# An antibody Fv against a charged helix and loop of a DUF4286 protein

This site on a DUF4286 family protein from Nonomuraea posed a problem of charge and shape. A helix and the start of the following strand presented lysines, arginine and glutamate, beside a proline-containing loop flanked by aspartates. Such groups are comfortable in water, so a binder covering them must replace their hydrogen bonds while fitting the small nonpolar patches between them.

Target sequence: MTKRPGVMVAMFDIPDSLDEEFNTWYEEEHIPEKIGRVPGFLSARRYKALDGRPNYLCIYELEDVSVVDNPDYQQNYRNGTVTTERMKAKAKTFYRNVYVQIHEAANGLPLPE

Starting antibody: VH: EVQLVQSGAEVKKPGESLKISCKGSGYTFTDDWMHWVRQAPGQRLEWMGSIYVYSGDPAYNQKFKDRFVFSLDTSVSTAYLQISSLKAEDTAVYYCARNDGPALDYWGQGTTVTVSS VL: DIQMTQSPSSVSASVGDRVTITCSASQGINGYLNWYQQKPGKAPKLLIYHASYLESGVPSRFSGSGSGTDFTLTISSLQPEDFATYYCQYFEPEISTFGGGTKLEIK

Predicted starting complex, target first:
Amino acid sequence: MTKRPGVMVAMFDIPDSLDEEFNTWYEEEHIPEKIGRVPGFLSARRYKALDGRPNYLCIYELEDVSVVDNPDYQQNYRNGTVTTERMKAKAKTFYRNVYVQIHEAANGLPLPE
Amino acid sequence: EVQLVQSGAEVKKPGESLKISCKGSGYTFTDDWMHWVRQAPGQRLEWMGSIYVYSGDPAYNQKFKDRFVFSLDTSVSTAYLQISSLKAEDTAVYYCARNDGPALDYWGQGTTVTVSS
Amino acid sequence: DIQMTQSPSSVSASVGDRVTITCSASQGINGYLNWYQQKPGKAPKLLIYHASYLESGVPSRFSGSGSGTDFTLTISSLQPEDFATYYCQYFEPEISTFGGGTKLEIK
Repeated sequence: MTKRPGVMVAMFDIPDSLDEEFNTWYEEEHIPEKIGRVPGFLSARRYKALDGRPNYLCIYELEDVSVVDNPDYQQNYRNGTVTTERMKAKAKTFYRNVYVQIHEAANGLPLPE
Repeated sequence: EVQLVQSGAEVKKPGESLKISCKGSGYTFTDDWMHWVRQAPGQRLEWMGSIYVYSGDPAYNQKFKDRFVFSLDTSVSTAYLQISSLKAEDTAVYYCARNDGPALDYWGQGTTVTVSS
Repeated sequence: DIQMTQSPSSVSASVGDRVTITCSASQGINGYLNWYQQKPGKAPKLLIYHASYLESGVPSRFSGSGSGTDFTLTISSLQPEDFATYYCQYFEPEISTFGGGTKLEIK
């Protein structure tokens, strides 16, 4: 069966005074709940906006976009830890979606892991 | 200690306007959302909307987007609810409440508004 | 919009009784459901958040359960101070809906 690689994209607006707590939670708890725990989450890359809002972006590379239908992923997404639900409720979620890859071009460098 | 202190009771006539204040203390005011909840006499709680205090972006329950305006003065840690063109049906207790997580954990004492001829 | 249906609308019970109050959402709400207690003339008090987490300082006789669209609040042994109105709430920061309330009265 042909795999359908893609990404999951999430963008958040976080008050500046919460940056440290948000980044610690994201990197030490939120990403590890997926990377290494849910098969098919290949990598996570986090970005901070140079200017403006939303100020945070996370892109997960997916082996196959069907990984978001995995029951363990869905359970974690719906029933986060106390810290996860606190962060999600304080943030302004700007955007979250899953995209299937429809084209790829590369300059010969290894793709990020 | 977290506290939300609202302005006092109001008695108004139809067609007038009012502005309710909600002053927060004991926390970083811009870290949380502020919510407004209405309760008419003998009726259920009614969520009116919220405001993202950091940027001042409101989200209104569609029922309340017409005559109800949320605003802030973050220099004095205060949220405001403005009601214009008051109607008798606006008679209610109005609460402010904040969320430091997925629920409204602290509430103001409520502001009673009476609109009568 | 998500509608919240709470039942019963009222219940009479005695001190020591076990009471269960239910709340149904018109569609799945991902466990984003809170429970509040309100006494006459007072602001609501948070009891349970995200379906089943007990708020700090709330007695352990209160518990919440459920998933999908159906949720319950249970009081395992009623105390005199528990006679109040109880509300469920679907909650997200930008959208929320309260249930119609359940009045718990002394029998």

Both the structures and the binding changes came from a computer model's assessment of each variant's interface, not from measurement. Numbering runs sequentially along each chain and follows no antibody convention. Each step applied its substitutions to the best design so far.

## The helix face and its flanks

Step 1 combined heavy-chain D31H with light-chain Y32W and ranked far lower than the starting design. In CDR-H1, the aspartate had hydrogen-bonded to target S17 and rested against L18, while the CDR-L1 tyrosine had hydrogen-bonded to target K88. Both replacements were bulkier and changed the available polar groups, but the variant could not be placed reliably, leaving the cause open.

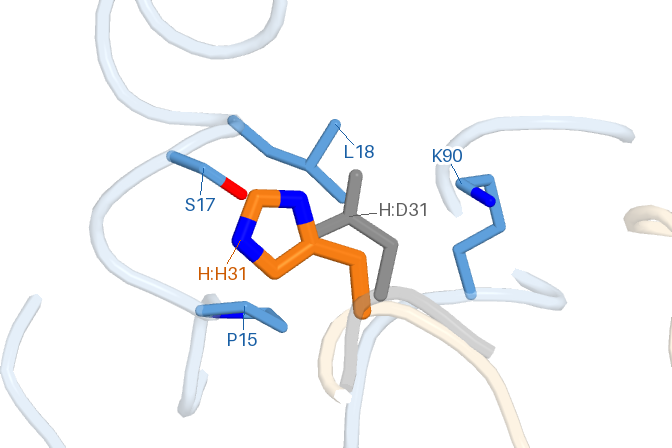
Heavy-chain D31H overlaid on the earlier pose, with the old side chain gray, the new one orange, and target P15, S17, L18 and K90 blue. Each close-up shows one of several predicted models, with close polar atoms joined by dashes; the text goes by what most predictions agree on, which may be fewer bonds.

Step 2, heavy-chain T30V and D100W with light-chain H50T, was predicted to be severely harmful. Heavy-chain D100 in CDR-H3 had formed salt bridges with target R86 and K90, and light-chain H50 had hydrogen-bonded to target E85. The threonine had only grazed target P15. No dependable pose emerged, plausibly because tryptophan could not compensate the positive charges on the helix.

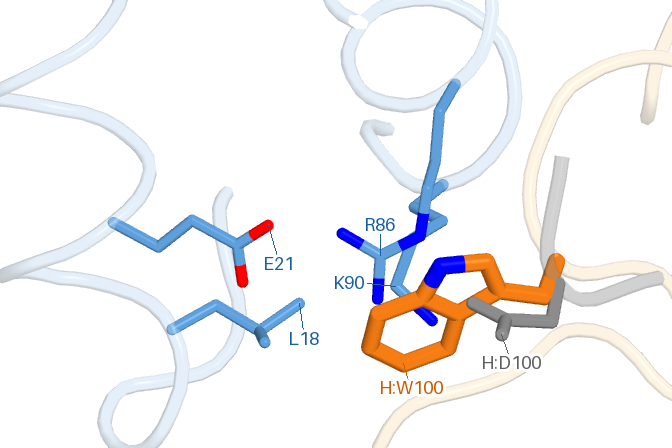
Heavy-chain D100W overlaid on the earlier pose near target E21, R86 and K90.

In step 3, heavy-chain D100T and P102Y with light-chain Y32Q came out far behind in the prediction. These removed the acid serving target R86 and K90, a compact proline lying against target E85 and A89, and the tyrosine reaching target K88. Lost charge pairing or crowding at the helix could have contributed, but the modelled complex was too uncertain to tell.

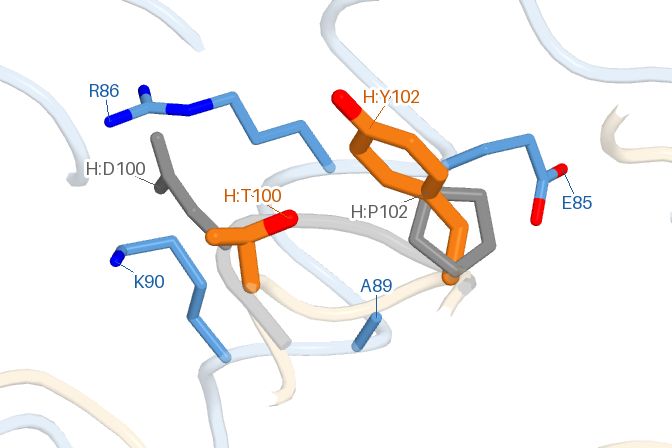
Heavy-chain P102Y and D100T overlaid on the earlier pose beside target E85, R86, A89 and K90.

## Between the proline loop and the helix end

Step 4 introduced heavy-chain Y52F and V53P in CDR-H2 and greatly underperformed in silico. The tyrosine had lain against target D13, P15 and K92 and hydrogen-bonded to the D13 backbone; the valine had no lasting contact. The variant found no convincing placement. Phenylalanine lacked the hydroxyl for that bond, although the proline might also have distorted the antibody loop.

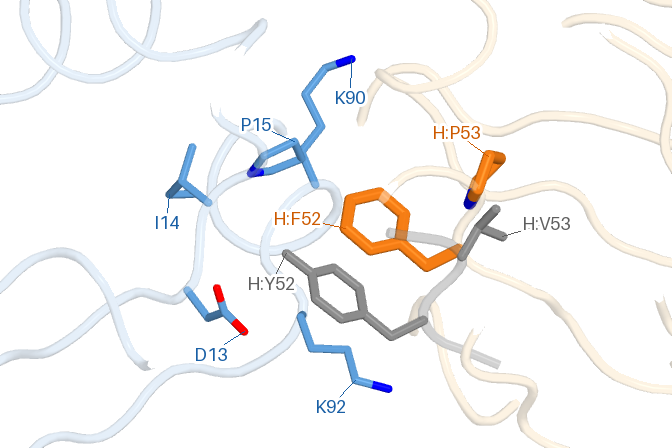
Heavy-chain Y52F and V53P with target D13, I14, P15 and K92.

Heavy-chain D32Q and light-chain P93I, in step 5, were predicted to be strongly deleterious. The aspartate had paired with target K90, and the CDR-L3 proline had sat against target A89. Glutamine cannot form a salt bridge, and isoleucine changes both bulk and backbone freedom. Without a trustworthy pose, either explanation remained possible.

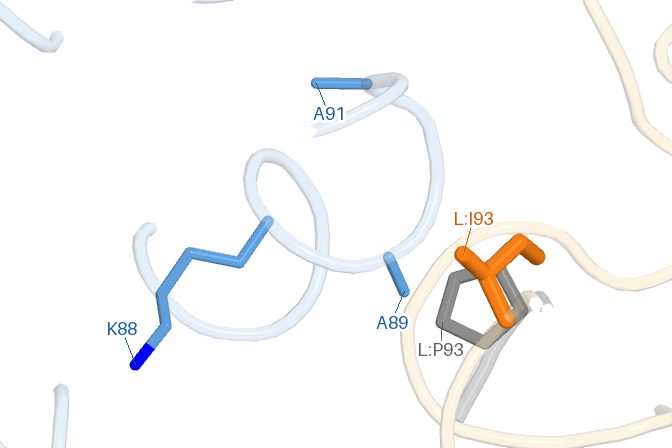
Light-chain P93I overlaid on the earlier pose near target K88, A89 and A91.

## CDR-H3 and CDR-L3

Step 6 brought together heavy-chain D100Y and G101D with light-chain Y49I, and ranked lower. The new tyrosine lay against target R86 and K90 without the former salt bridges, while the neighboring new aspartate paired with R86 alone. The framework substitution Y49I gave up a marginal contact with target V82, and light-chain Y32 gained a hydrogen bond to target E85. The relocated acid may have softened the loss, but it did not reach target K90.

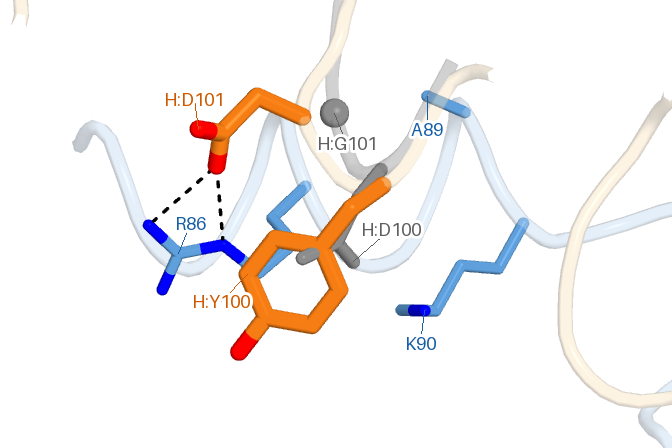
Heavy-chain D100Y and G101D with target R86, A89 and K90.

With light-chain F91Y, P93F and E94D, step 7 fell far behind in the prediction. Of these CDR-L3 residues, only the proline had made a firm contact, with target A89; the glutamate had brushed target K92 and T93. No reliable complex resulted. As in step 5, a larger side chain may have fitted poorly at light-chain position 93, though neither step isolated it.

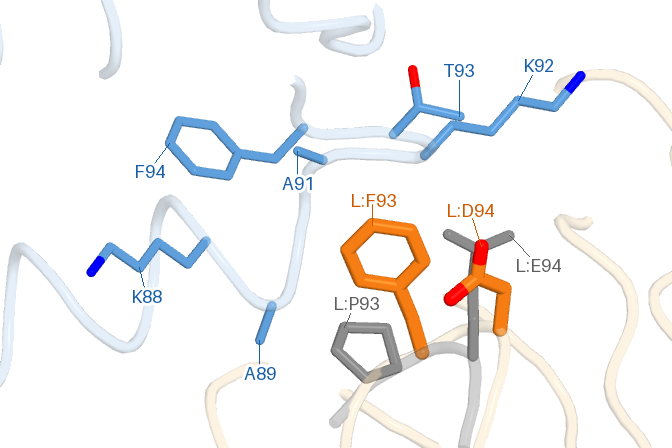
Light-chain P93F and E94D with target K88, A89, K92 and T93.

## The rims of the site

Step 8 paired heavy-chain D31V with light-chain Y32T and was predicted to be very harmful. Valine could not reproduce a side-chain hydrogen bond to target S17, and threonine was probably too short to reach target K88. The new arrangement was unresolved, as it had been with larger residues at the same positions in step 1.

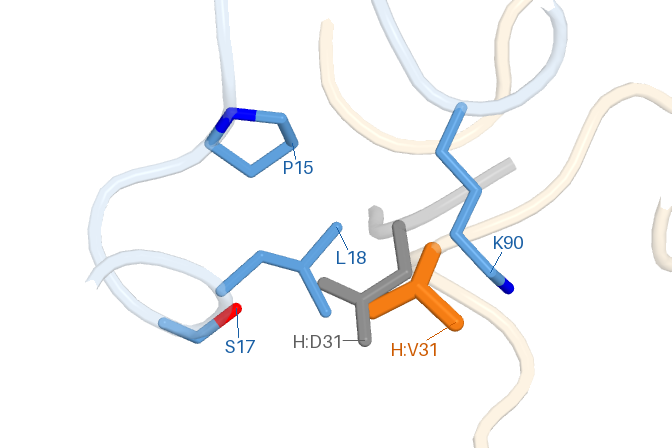
Heavy-chain D31V with target P15, S17, L18 and K90.

In step 9, heavy-chain Y54H with light-chain Y49R and H50N underperformed in silico. Heavy-chain H54 still touched target P15 but lost the tyrosine's hydrogen bonds to target D16 and R53. Neither new light-chain residue held a steady contact, so the bond to target E85 disappeared. Heavy-chain Y52 also shifted from the backbone of target D13 to that of K90 and K92, and heavy-chain W33 lost its bond to K90. The changes at the rim thus appeared to disturb the center.

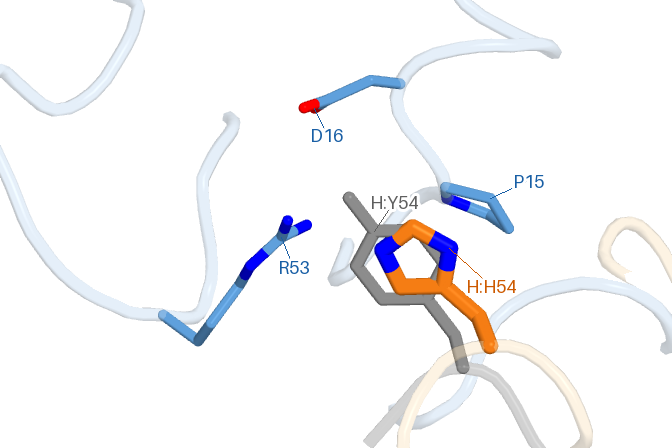
Heavy-chain Y54H with target P15, D16 and R53.

Step 10, heavy-chain Y54K with light-chain Y53L, ranked far lower, leaving the starting antibody as the best design so far. The heavy-chain tyrosine had covered target P15 and R53, and the light-chain one target V82. Lysine would have put a flexible positive charge near R53, a plausible penalty that the poorly defined complex could not confirm.

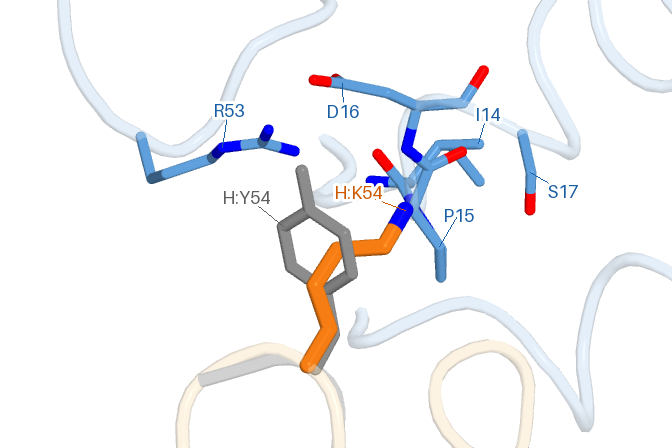
Heavy-chain Y54K overlaid on the earlier pose near target P15, D16 and R53.

## CDR-H1 and CDR-H2 along the proline loop

Step 11 combined heavy-chain Y52W with light-chain Y53L and came out ahead in the prediction. Tryptophan kept the packing against target D13, P15 and K92, added I14, and hydrogen-bonded to the backbone of K90 instead of D13. Heavy-chain W33 gained a bond to the target A91 backbone. Meanwhile, the leucine only skimmed target V82, heavy-chain Y54 released target R53, and light-chain N30 left target R78.

The larger ring, still able to donate a hydrogen bond, probably gained more at the center than was lost at the edges, although it was not tested alone. The result also suggested that Y54K had been the main liability in step 10. Both Y52W and Y53L were carried forward.

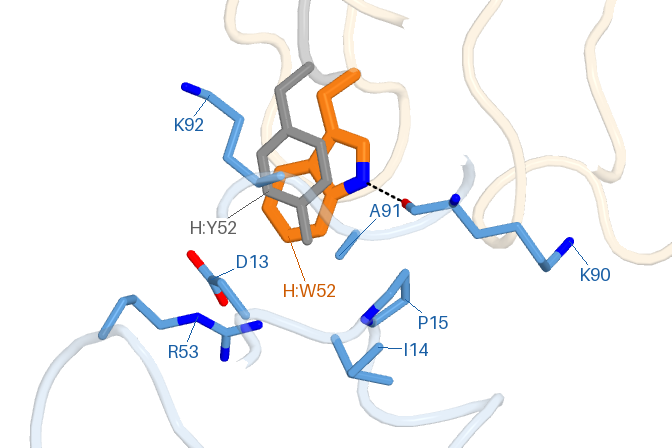
Heavy-chain Y52W with target D13, I14, P15, K90 and K92.

Step 12 added heavy-chain T30L and D31N with light-chain I95R, and outperformed the step 11 design in silico. Asparagine preserved the hydrogen bond to target S17 and the contact with L18, and also packed against S17. The leucine, like the threonine before it, only grazed target P15 and S17, and light-chain position 95 remained without a steady contact. These small differences did not clearly explain the gain. All three substitutions joined the best design so far.

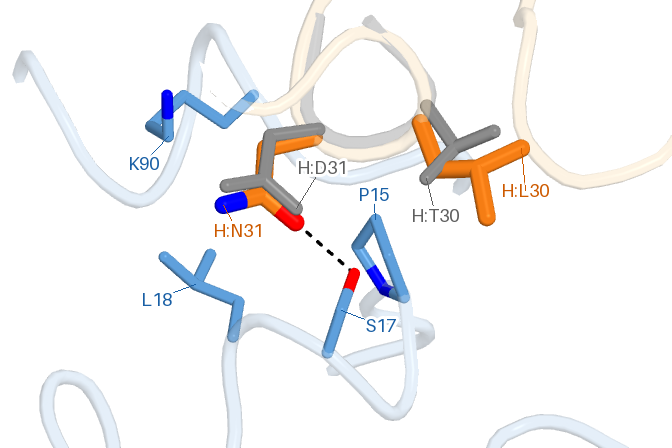
Heavy-chain D31N and T30L with target P15, S17, L18 and K90.

Heavy-chain T28Y and W52N, in step 13, were predicted to be highly deleterious relative to that design. The threonine had scarcely reached target S17, whereas the tryptophan had spanned the gap from target P15 to K92. The variant had no credible placement. Asparagine could donate a hydrogen bond but was probably too small to fill that space.

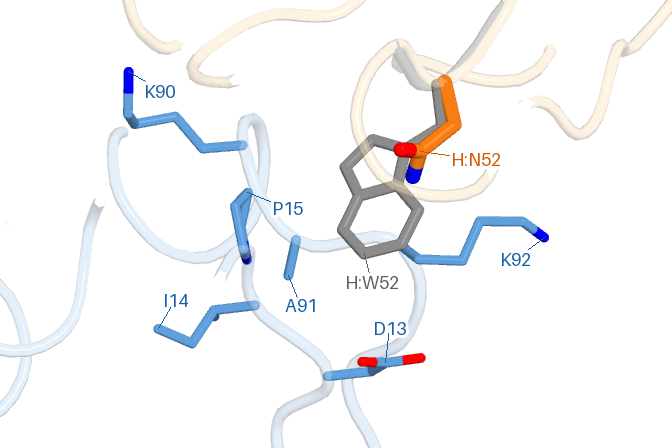
Heavy-chain W52N overlaid on the earlier pose among target D13, I14, P15, K90 and K92.

## Around the helix end and the adjoining strand

Step 14 made heavy-chain W33T and W52E and ranked far lower. Heavy-chain W33 had hydrogen-bonded to the backbone of target A89, K90 and A91 and lain along K90 to K92, a stretch also held by heavy-chain W52. No firm pose remained. Losing both rings likely emptied the center, and the glutamate may also have been repelled by target D13.

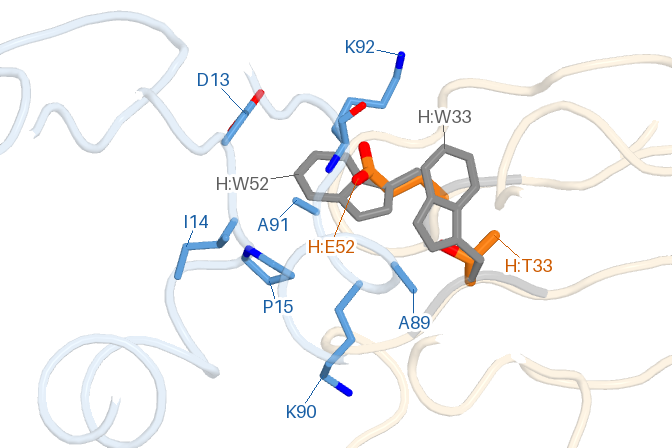
Heavy-chain W52E and W33T overlaid on the earlier pose with target D13, P15 and A89 to K92.

In step 15, heavy-chain D100G and P102Y underperformed by a wide margin in silico. Glycine removed the salt bridges to target R86 and K90, and tyrosine replaced the proline against target E85 and A89. The complex was again indeterminate. Because step 3 had also changed both positions, the cost of the tyrosine could not be separated from that of the missing acid.

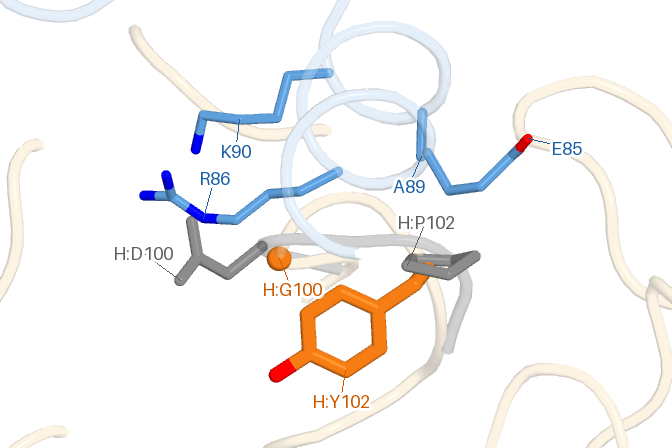
Heavy-chain P102Y and D100G overlaid on the earlier pose beside target E85, R86, A89 and K90.

Step 16, heavy-chain Y54S and N99D with light-chain E94S, was predicted to be severely harmful. The tyrosine had contacted target P15 and D16, the asparagine had hydrogen-bonded to the target A89 backbone, and the glutamate by then formed a salt bridge with target K92. Serine offered neither ring nor charge, and an aspartate side chain cannot normally donate to a backbone carbonyl. Any of these might explain why the variant could not be positioned reliably.

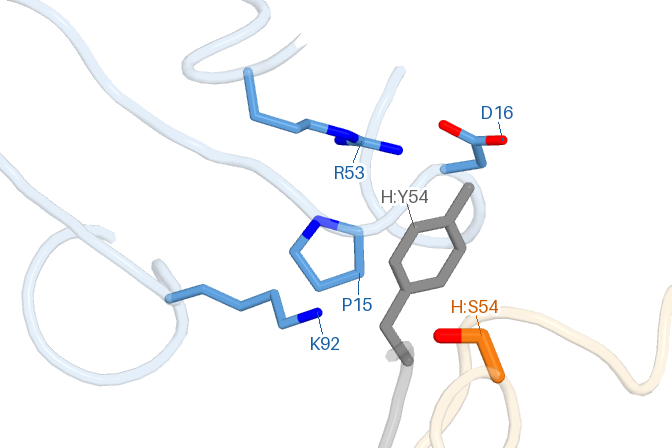
Heavy-chain Y54S with target P15, D16, R53 and K92.

Step 17 paired heavy-chain N31D with W52F and came out far behind in the prediction, with no dependable pose. Aspartate had already been accommodated beside target S17 and L18 in step 11, so suspicion fell mainly on phenylalanine, which could not replace the tryptophan's bond to the target K90 backbone. Together with steps 4 and 13, this suggested that heavy-chain position 52 needed both a ring and a donor.

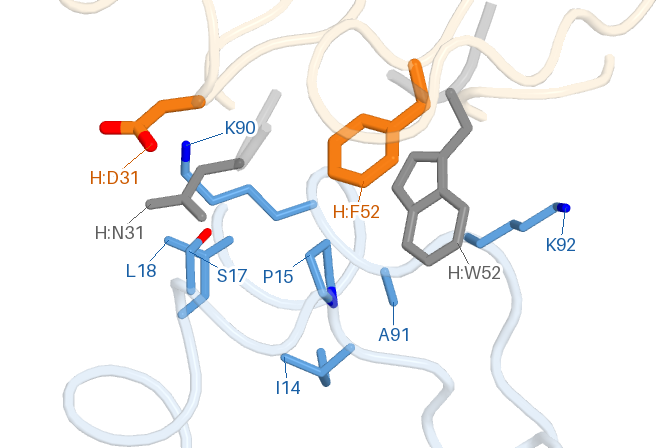
Heavy-chain W52F and N31D with target P15, S17, L18, K90 and K92.

## The interface as a whole

The best design overall came from step 12 and ranked far higher than the start, with a predicted interface of moderate confidence. It carried heavy-chain T30L, D31N and Y52W and light-chain Y53L and I95R.

Final antibody: VH: EVQLVQSGAEVKKPGESLKISCKGSGYTFLNDWMHWVRQAPGQRLEWMGSIWVYSGDPAYNQKFKDRFVFSLDTSVSTAYLQISSLKAEDTAVYYCARNDGPALDYWGQGTTVTVSS VL: DIQMTQSPSSVSASVGDRVTITCSASQGINGYLNWYQQKPGKAPKLLIYHASLLESGVPSRFSGSGSGTDFTLTISSLQPEDFATYYCQYFEPERSTFGGGTKLEIK

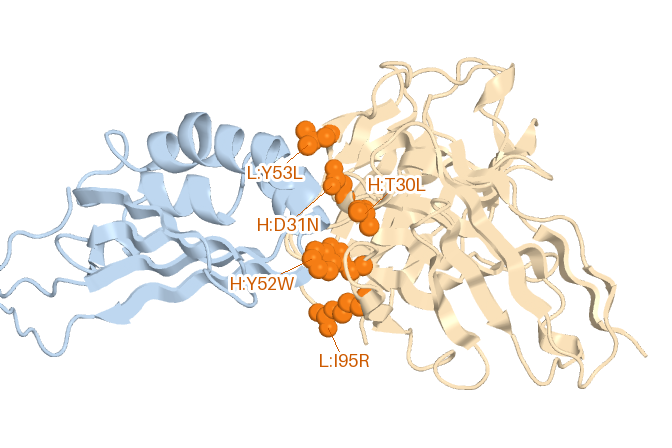
The final complex, with the target pale blue, the binder pale orange and the side chains that differ from the start as orange spheres.

Since substitutions always came in groups, preferences at single positions remained inferences. The predictions favored large aromatic hydrogen-bond donors at heavy-chain positions 33 and 52, where tryptophans met the exposed backbone at the end of the target helix and bridged to the proline loop. Around them, they favored acids facing the target's basic residues: heavy-chain D32 for K90, heavy-chain D100 for R86 and K90, and light-chain E94 for K92.

Near target A89, the preferred arrangement was an amide at heavy-chain 99 with compact prolines at heavy-chain 102 and light-chain 93. The rims suited a small polar residue at heavy-chain 31 for target S17, tyrosine at heavy-chain 54 for target P15 and D16, and light-chain Y32 and H50 beside target E85. Heavy-chain 30 and light-chain 53 and 95 had room for change. The predictions argued against neutralizing the acids, replacing the prolines with bulky residues, exchanging those rim tyrosines, or giving heavy-chain 52 a side chain that lacked either the ring or the donor.